# Editing an antibody Fv against an Acinetobacter lysozyme inhibitor

The target is the membrane-bound lysozyme inhibitor of c-type lysozyme from Acinetobacter.

Target sequence: MKIKLITLTLALSAASLANAHNHEQLISNDYQLFSPEITSKITEHKPVSLDFIASAISTPTQAVLKENLGETKNVVVISDAETWYYGVQITDQANQKCSVSFIFDRENGKLSTSADLVSFHPVECELAVAQKLEKKNN

Starting heavy and light chains, each numbered sequentially: VH: EVQLVESGGGLVQPGGSLRLSCAASGLFLIFEDMRWVRQAPGKGLEWVSLISGSGKTLYADSVKGRFIISRHNSKNILYLQMNSLRAEDTAVYFCARDEGHPNRLVWGQGTAVTVSA VL: DIQLTQSPSFLSASVGDRVTITCRASQGIKNYLAWYQQKPGRAPKLLIYAASKLESGVPSRFSGSGSGTVFTLTISSLQPEDFATYYCQQSYSRRLTFGQGTKLEIK

All structures and changes in binding described here are computed predictions, not measurements.

Variant 1. Relative to the starting design, heavy Glu99→Asp is predicted to leave complex formation unaffected. Glu99, in CDR-H3, hydrogen-bonds to target His121, whereas the shorter Asp only brushes Leu33, Phe34, Ser35 and Ser119. Elsewhere, heavy Arg104 gains a hydrogen bond to the backbone of target Leu33, and heavy His101 loses one to target Thr83. Either the His121 bond is worth little or these changes offset one another. The starting design remains the current lead.

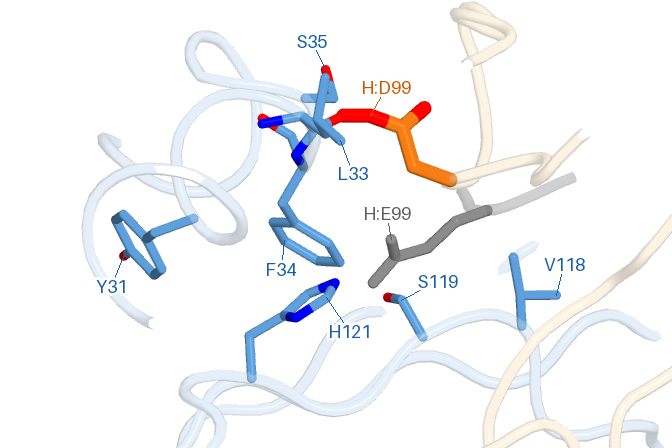
Heavy Glu99→Asp, with the old side chain in gray, the new one in orange, and target residues including Leu33, Phe34, Ser35 and His121 in blue. Each close-up shows one of several predicted models, with close polar atoms joined by dashes; the text counts only contacts that most of the models share.

Variant 2. With heavy Glu32→Tyr, predicted binding improves over the current lead. Glu32, in CDR-H1, sits close to Glu126 on a target helix, putting two negative charges side by side. Tyr is neutral and makes only glancing contact with Glu126, and the antibody settles into a shifted position. Since the new ring touches so little, the gain probably comes from relieving the repulsion. Tyr32 is carried forward.

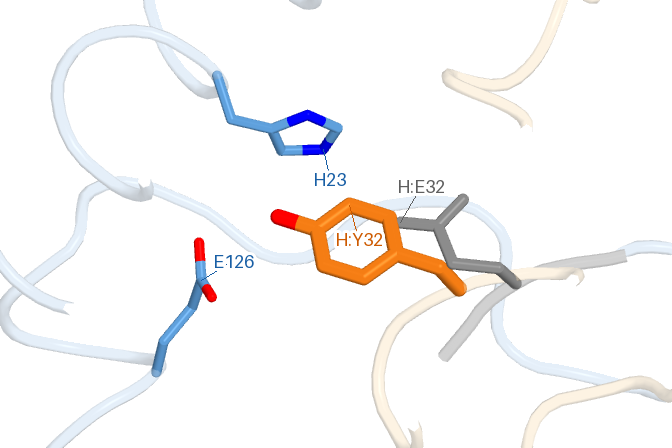
Heavy Glu32→Tyr beside target His23 and Glu126.

Variant 3. The next edit is light Tyr32→Lys, and the computed verdict is neutral for binding. This CDR-L1 tyrosine rests against Val76 and Ile78, two hydrophobic residues on a target strand. Lys keeps only the Ile78 contact, plausibly through the hydrocarbon part of its side chain. The binding pose moves, and heavy His101 picks up packing against target Tyr85. An aromatic ring does not appear essential at this light-chain position, but Lys offers no advantage, so Tyr stays.

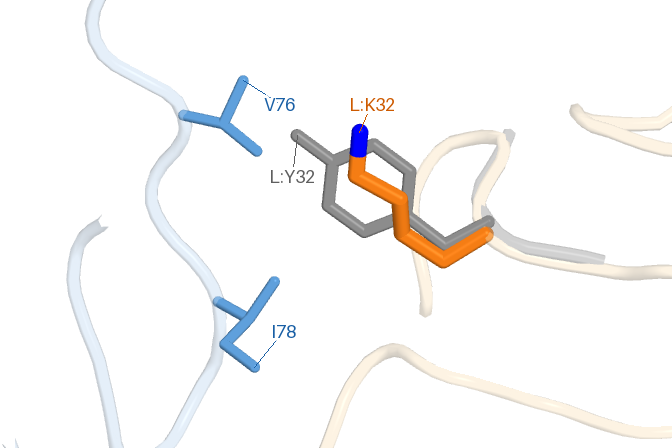
Light Tyr32→Lys near target Val76 and Ile78, with the old binder laid onto the new pose.

Variant 4. In the model, heavy Gly26→Asp seems to leave complex formation about where it was. Gly26, in CDR-H1, has no consistent contact with the target. Asp grazes Lys4, Leu5 and Ile6 near the target's N-terminus, and as the antibody repositions, heavy Phe28 comes to lie against target Leu5. The acid forms no salt bridge with Lys4, and these peripheral contacts seem to add little. The edit is not kept.

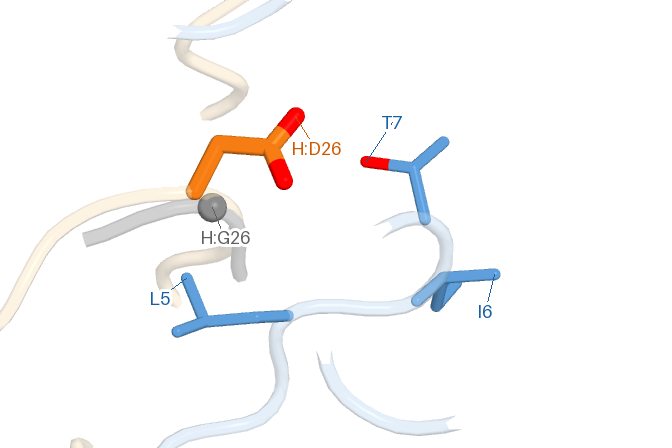
Heavy Gly26→Asp near target Leu5, Ile6 and Thr7, with the old binder laid onto the new pose.

Variant 5. For light Ser91→Thr, predicted binding is essentially unchanged from the current lead. Ser91, in CDR-L3, only skims target Ile78, and Thr does the same despite its extra methyl group. The pose adjusts, and heavy His101 loses its hydrogen bond to target Thr83. Position 91 probably lies too far from the surface for so small an addition to matter, and Ser is retained.

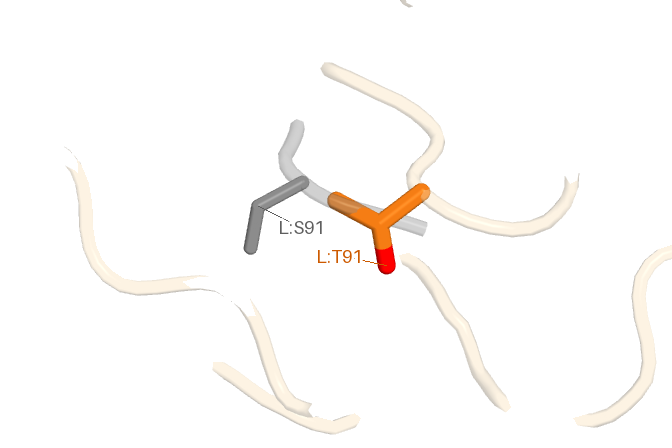
Light Ser91→Thr, with no target residue close enough to be drawn.

Variant 6. Heavy Tyr32→His comes out as stabilizing for binding in the prediction. Where Tyr only grazed target Glu126, His lies against it and forms a hydrogen bond. The compact imidazole ring suits an acidic neighbor, since it can donate a hydrogen bond and brings no negative charge of its own. Heavy His101 again loses its bond to target Thr83, apparently at little cost. A position that began by facing a like charge now has a partner, and this variant becomes the current lead.

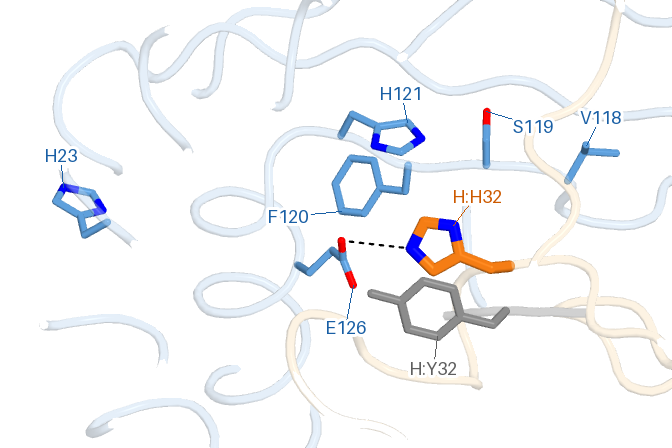
Heavy Tyr32→His among target Val118, Ser119, Phe120, His121 and Glu126.

Variant 7. Against the current lead, heavy Gly100→His is expected to neither favor nor disfavor complex formation. Gly100, in CDR-H3, has only faint contact with target Tyr85 and Val118. His packs against Val118, and its backbone hydrogen-bonds to target Ser35. Next door, however, the backbone of heavy His101 loses its hydrogen bond to target Tyr85. The loop may simply be trading one attachment for another, and Gly100 stays.

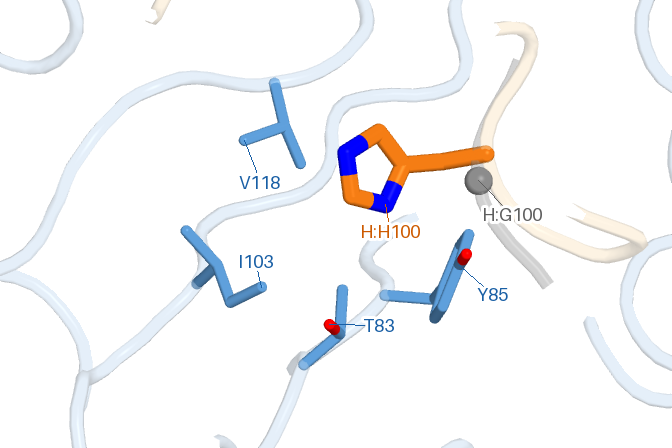
Heavy Gly100→His near target Thr83, Tyr85, Ile103 and Val118.

Variant 8. With heavy Asp33→Leu + His101→Phe, predicted binding improves over the current lead. In CDR-H1, Leu33 does what Asp did, lying against target Val118 and sharing a backbone-to-backbone hydrogen bond with it, but it replaces a charge beside that valine with a nonpolar side chain. In CDR-H3, His101 packed against target Val76 and Ile78. Phe keeps Val76, gives up Ile78 and adds Ile38 and Tyr85, while preserving the backbone hydrogen bond to Tyr85. The antibody also shifts: heavy Phe31 gains a backbone-to-backbone bond with target Phe120, and light Arg94 swaps its salt bridge with target Asp116 for one with Asp80, whose backbone it also engages. A better match to hydrophobic surfaces is a plausible explanation, but neither edit is tested alone, so the credit belongs to the pair. Both are carried forward.

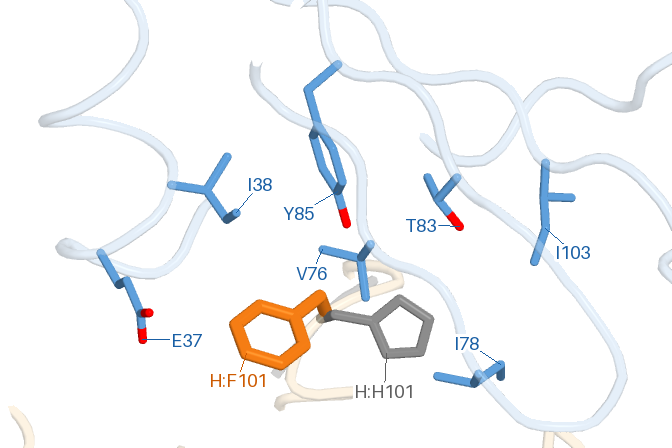
Heavy His101→Phe among target Ile38, Val76, Ile78 and Tyr85.

Variant 9. Heavy Glu99→Asp returns on this new background, and the computed verdict is neutral for binding. In the current lead, Glu99 lies against target Phe34 and hydrogen-bonds to its backbone. Asp, one carbon shorter, holds no lasting contact with the target. Meanwhile, light Lys30 gains a hydrogen bond to the backbone of target Val77, and light Tyr32 gains packing against target Val76. Glu99 has now given up two different sets of contacts without a clear penalty, which suggests it is not an anchor. The lead is unchanged.

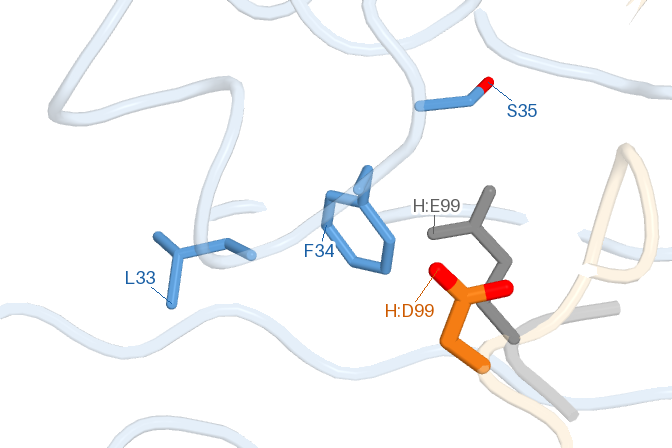
Heavy Glu99→Asp beside target Leu33, Phe34 and Ser35.

Variant 10. Relative to the current lead, heavy His32→Tyr is predicted to disfavor complex formation. This time Tyr matches His in both touching and hydrogen-bonding to target Glu126, and it also reaches Ser119. The pose changes, though, and heavy Ser54 in CDR-H2 loses its packing against target Asp116 and its bond to the backbone of Leu117, gaining a hydrogen bond to Asp116 instead. The contacts at position 32 alone do not explain the drop; the longer side chain may fit less well with the rest of the interface. His ranks above Tyr on both backgrounds, and it stays.

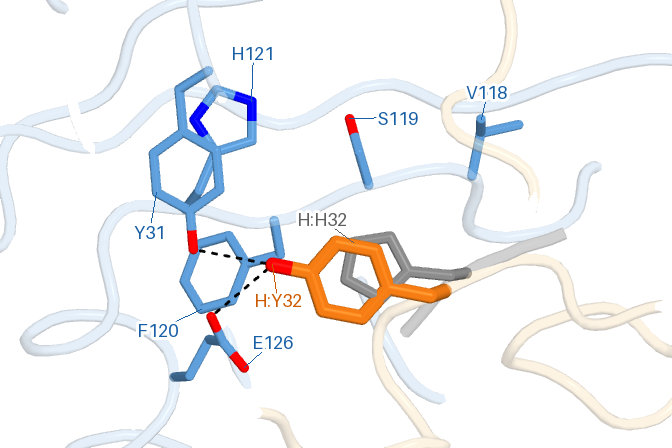
Heavy His32→Tyr near target Val118, Ser119, His121 and Glu126.

Variant 11. For heavy His32→Val, predicted binding is weaker than in the current lead. Val cannot hydrogen-bond through its side chain, and it loses contact with target Glu126 altogether, only brushing Val118. Heavy Leu33 also loses its packing against target Val118, as does heavy Pro102 against target Ser35. Avoiding a negative charge thus appears to be only part of the job at position 32, with the best result coming from a side chain that also engages Glu126 comfortably. His32 is retained.

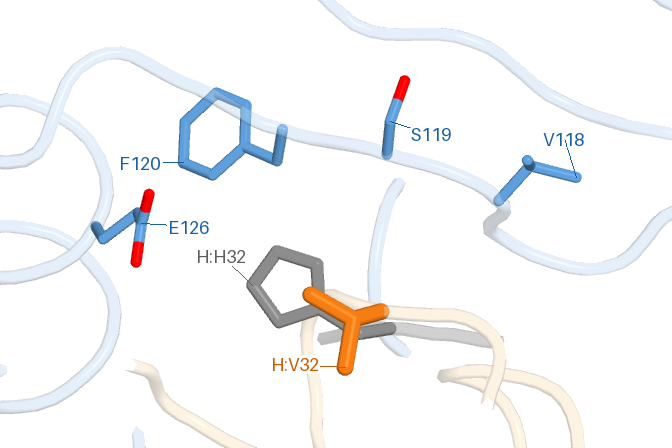
Heavy His32→Val near target Val118, Ser119, Phe120 and Glu126.

Variant 12. Heavy Glu99→Arg reverses a charge, and the model rates it neutral for binding. The contacts of Glu with target Phe34 give way to a hydrogen bond from Arg to the backbone of neighboring Leu33. With the antibody repositioned, light Tyr32 gains packing against target Val76, while heavy Pro102 loses it against target Ser35. A backbone offers both hydrogen-bond donors and acceptors, which may be why either charge finds a partner here. Glu99 stays.

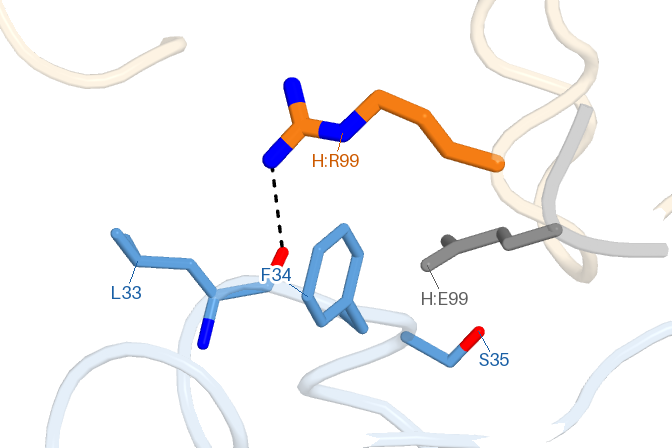
Heavy Glu99→Arg beside target Leu33, Phe34 and Ser35.

Variant 13. Compared with the current lead, heavy Gly100→Trp seems to leave predicted complex formation unaffected. Gly hardly reaches target Tyr85 and Val118, whereas the large indole ring lies against Ile78, Ile103 and Val118. The pose moves, and light Lys30 gains a hydrogen bond to the backbone of target Val77. The chemistry looks well matched, so the contacts do not explain the lack of improvement. One possibility is that giving up glycine's backbone freedom offsets the added packing, for Trp as for His. The edit is not kept.

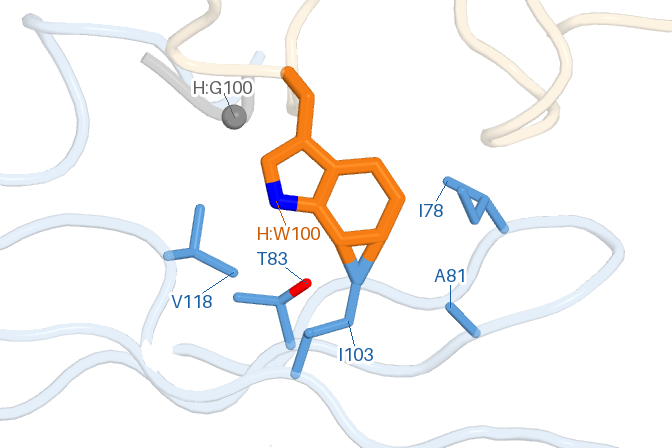
Heavy Gly100→Trp among target Ile78, Ile103 and Val118, with the old binder laid onto the new pose.

Variant 14. With heavy Gly53→Lys, predicted binding weakens relative to the current lead. Gly53, in CDR-H2, shares a backbone-to-backbone hydrogen bond with Leu117 on a target strand. Lys loses that bond, resting against Leu117 and using its backbone to bond to target Asp116 instead, with no salt bridge from its amine. As the antibody shifts, heavy Ser52 and Ser54 gain hydrogen bonds to Asp116, but heavy Ser54 and Lys56 stop packing against it, and Ser54 loses its own bond to the Leu117 backbone. Glycine probably allows a close approach to this strand that the new bonds cannot make up for. Gly53 stays.

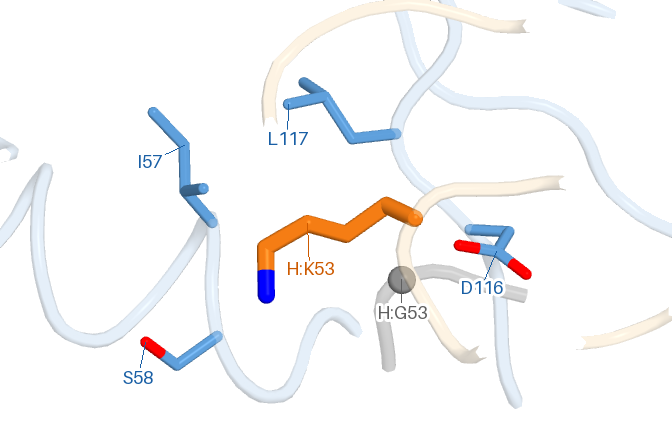
Heavy Gly53→Lys near target Ile57, Ser58, Asp116 and Leu117.

Variant 15. For light Ser93→Thr, the computed verdict is neutral for binding. Both residues at this CDR-L3 position make only light contact with target Ile78, Ser79 and Asp80. Neighboring light Tyr92 loses a hydrogen bond from its backbone to target Ser79, with no clear effect overall. As at light position 91, the extra methyl group seems to find nothing useful to do, and Ser is retained.

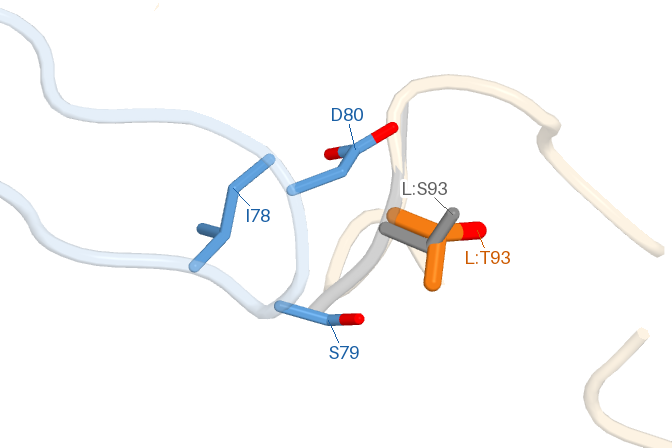
Light Ser93→Thr beside target Ile78, Ser79 and Asp80.

The best design overall is variant 8, which carries heavy Glu32→His + Asp33→Leu + His101→Phe and the original light chain. It is predicted to bind far better than the starting design, and its interface is modelled with confidence.

Final sequences: VH: EVQLVESGGGLVQPGGSLRLSCAASGLFLIFHLMRWVRQAPGKGLEWVSLISGSGKTLYADSVKGRFIISRHNSKNILYLQMNSLRAEDTAVYFCARDEGFPNRLVWGQGTAVTVSA VL: DIQLTQSPSFLSASVGDRVTITCRASQGIKNYLAWYQQKPGRAPKLLIYAASKLESGVPSRFSGSGSGTVFTLTISSLQPEDFATYYCQQSYSRRLTFGQGTKLEIK

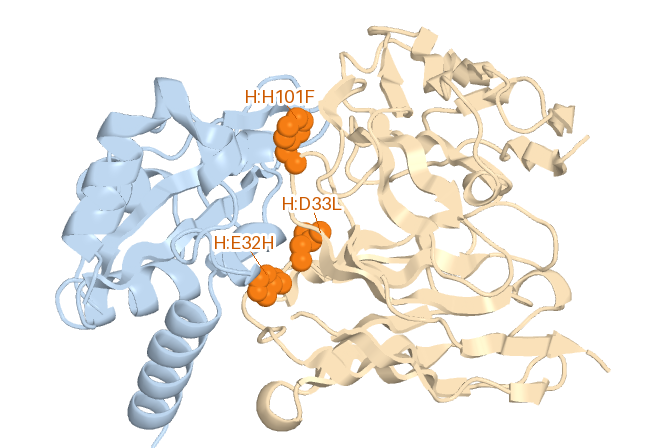
The whole final complex, with the target in pale blue, the binder in pale orange, and the side chains that differ from the start as orange spheres.

What does this target want from a binder? The clearest preference in the predictions is at heavy position 32, opposite target Glu126, where they favor a compact hydrogen-bond donor. His does best, ahead of both Tyr and Val, and Tyr in turn beats the like-charged Glu. They also favor, as a pair, nonpolar side chains at heavy 33 and 101: Leu against target Val118, and Phe against target Ile38, Val76 and Tyr85. At heavy 53 they favor Gly over Lys, keeping CDR-H2 bonded to the backbone of target Leu117.

Several unedited residues also carry the modelled interface, though their importance is inferred from contacts alone. Heavy Phe31 fills an aromatic role against target Ile57, Leu117, Phe120 and the helix from Glu126 to Ala130, with heavy Phe28 alongside on Glu126 and Leu127. Light Tyr92 covers target Ile78 and Ser79. Positive charges meet the target's acidic side, with heavy Lys56 bridging to Asp105 and light Arg94 to both Asp80 and Asp105.

The predictions argue against an acid facing target Glu126, a long side chain at heavy 53, and edits that loosen the antibody's hold on the target's Asp116 to Val118 strand. They are indifferent to the substitutions tried at heavy 26, 99 and 100 and light 32, 91 and 93, even where these add contacts. What they favor is matching charge and polarity to the surface while preserving the close backbone pairing along that strand.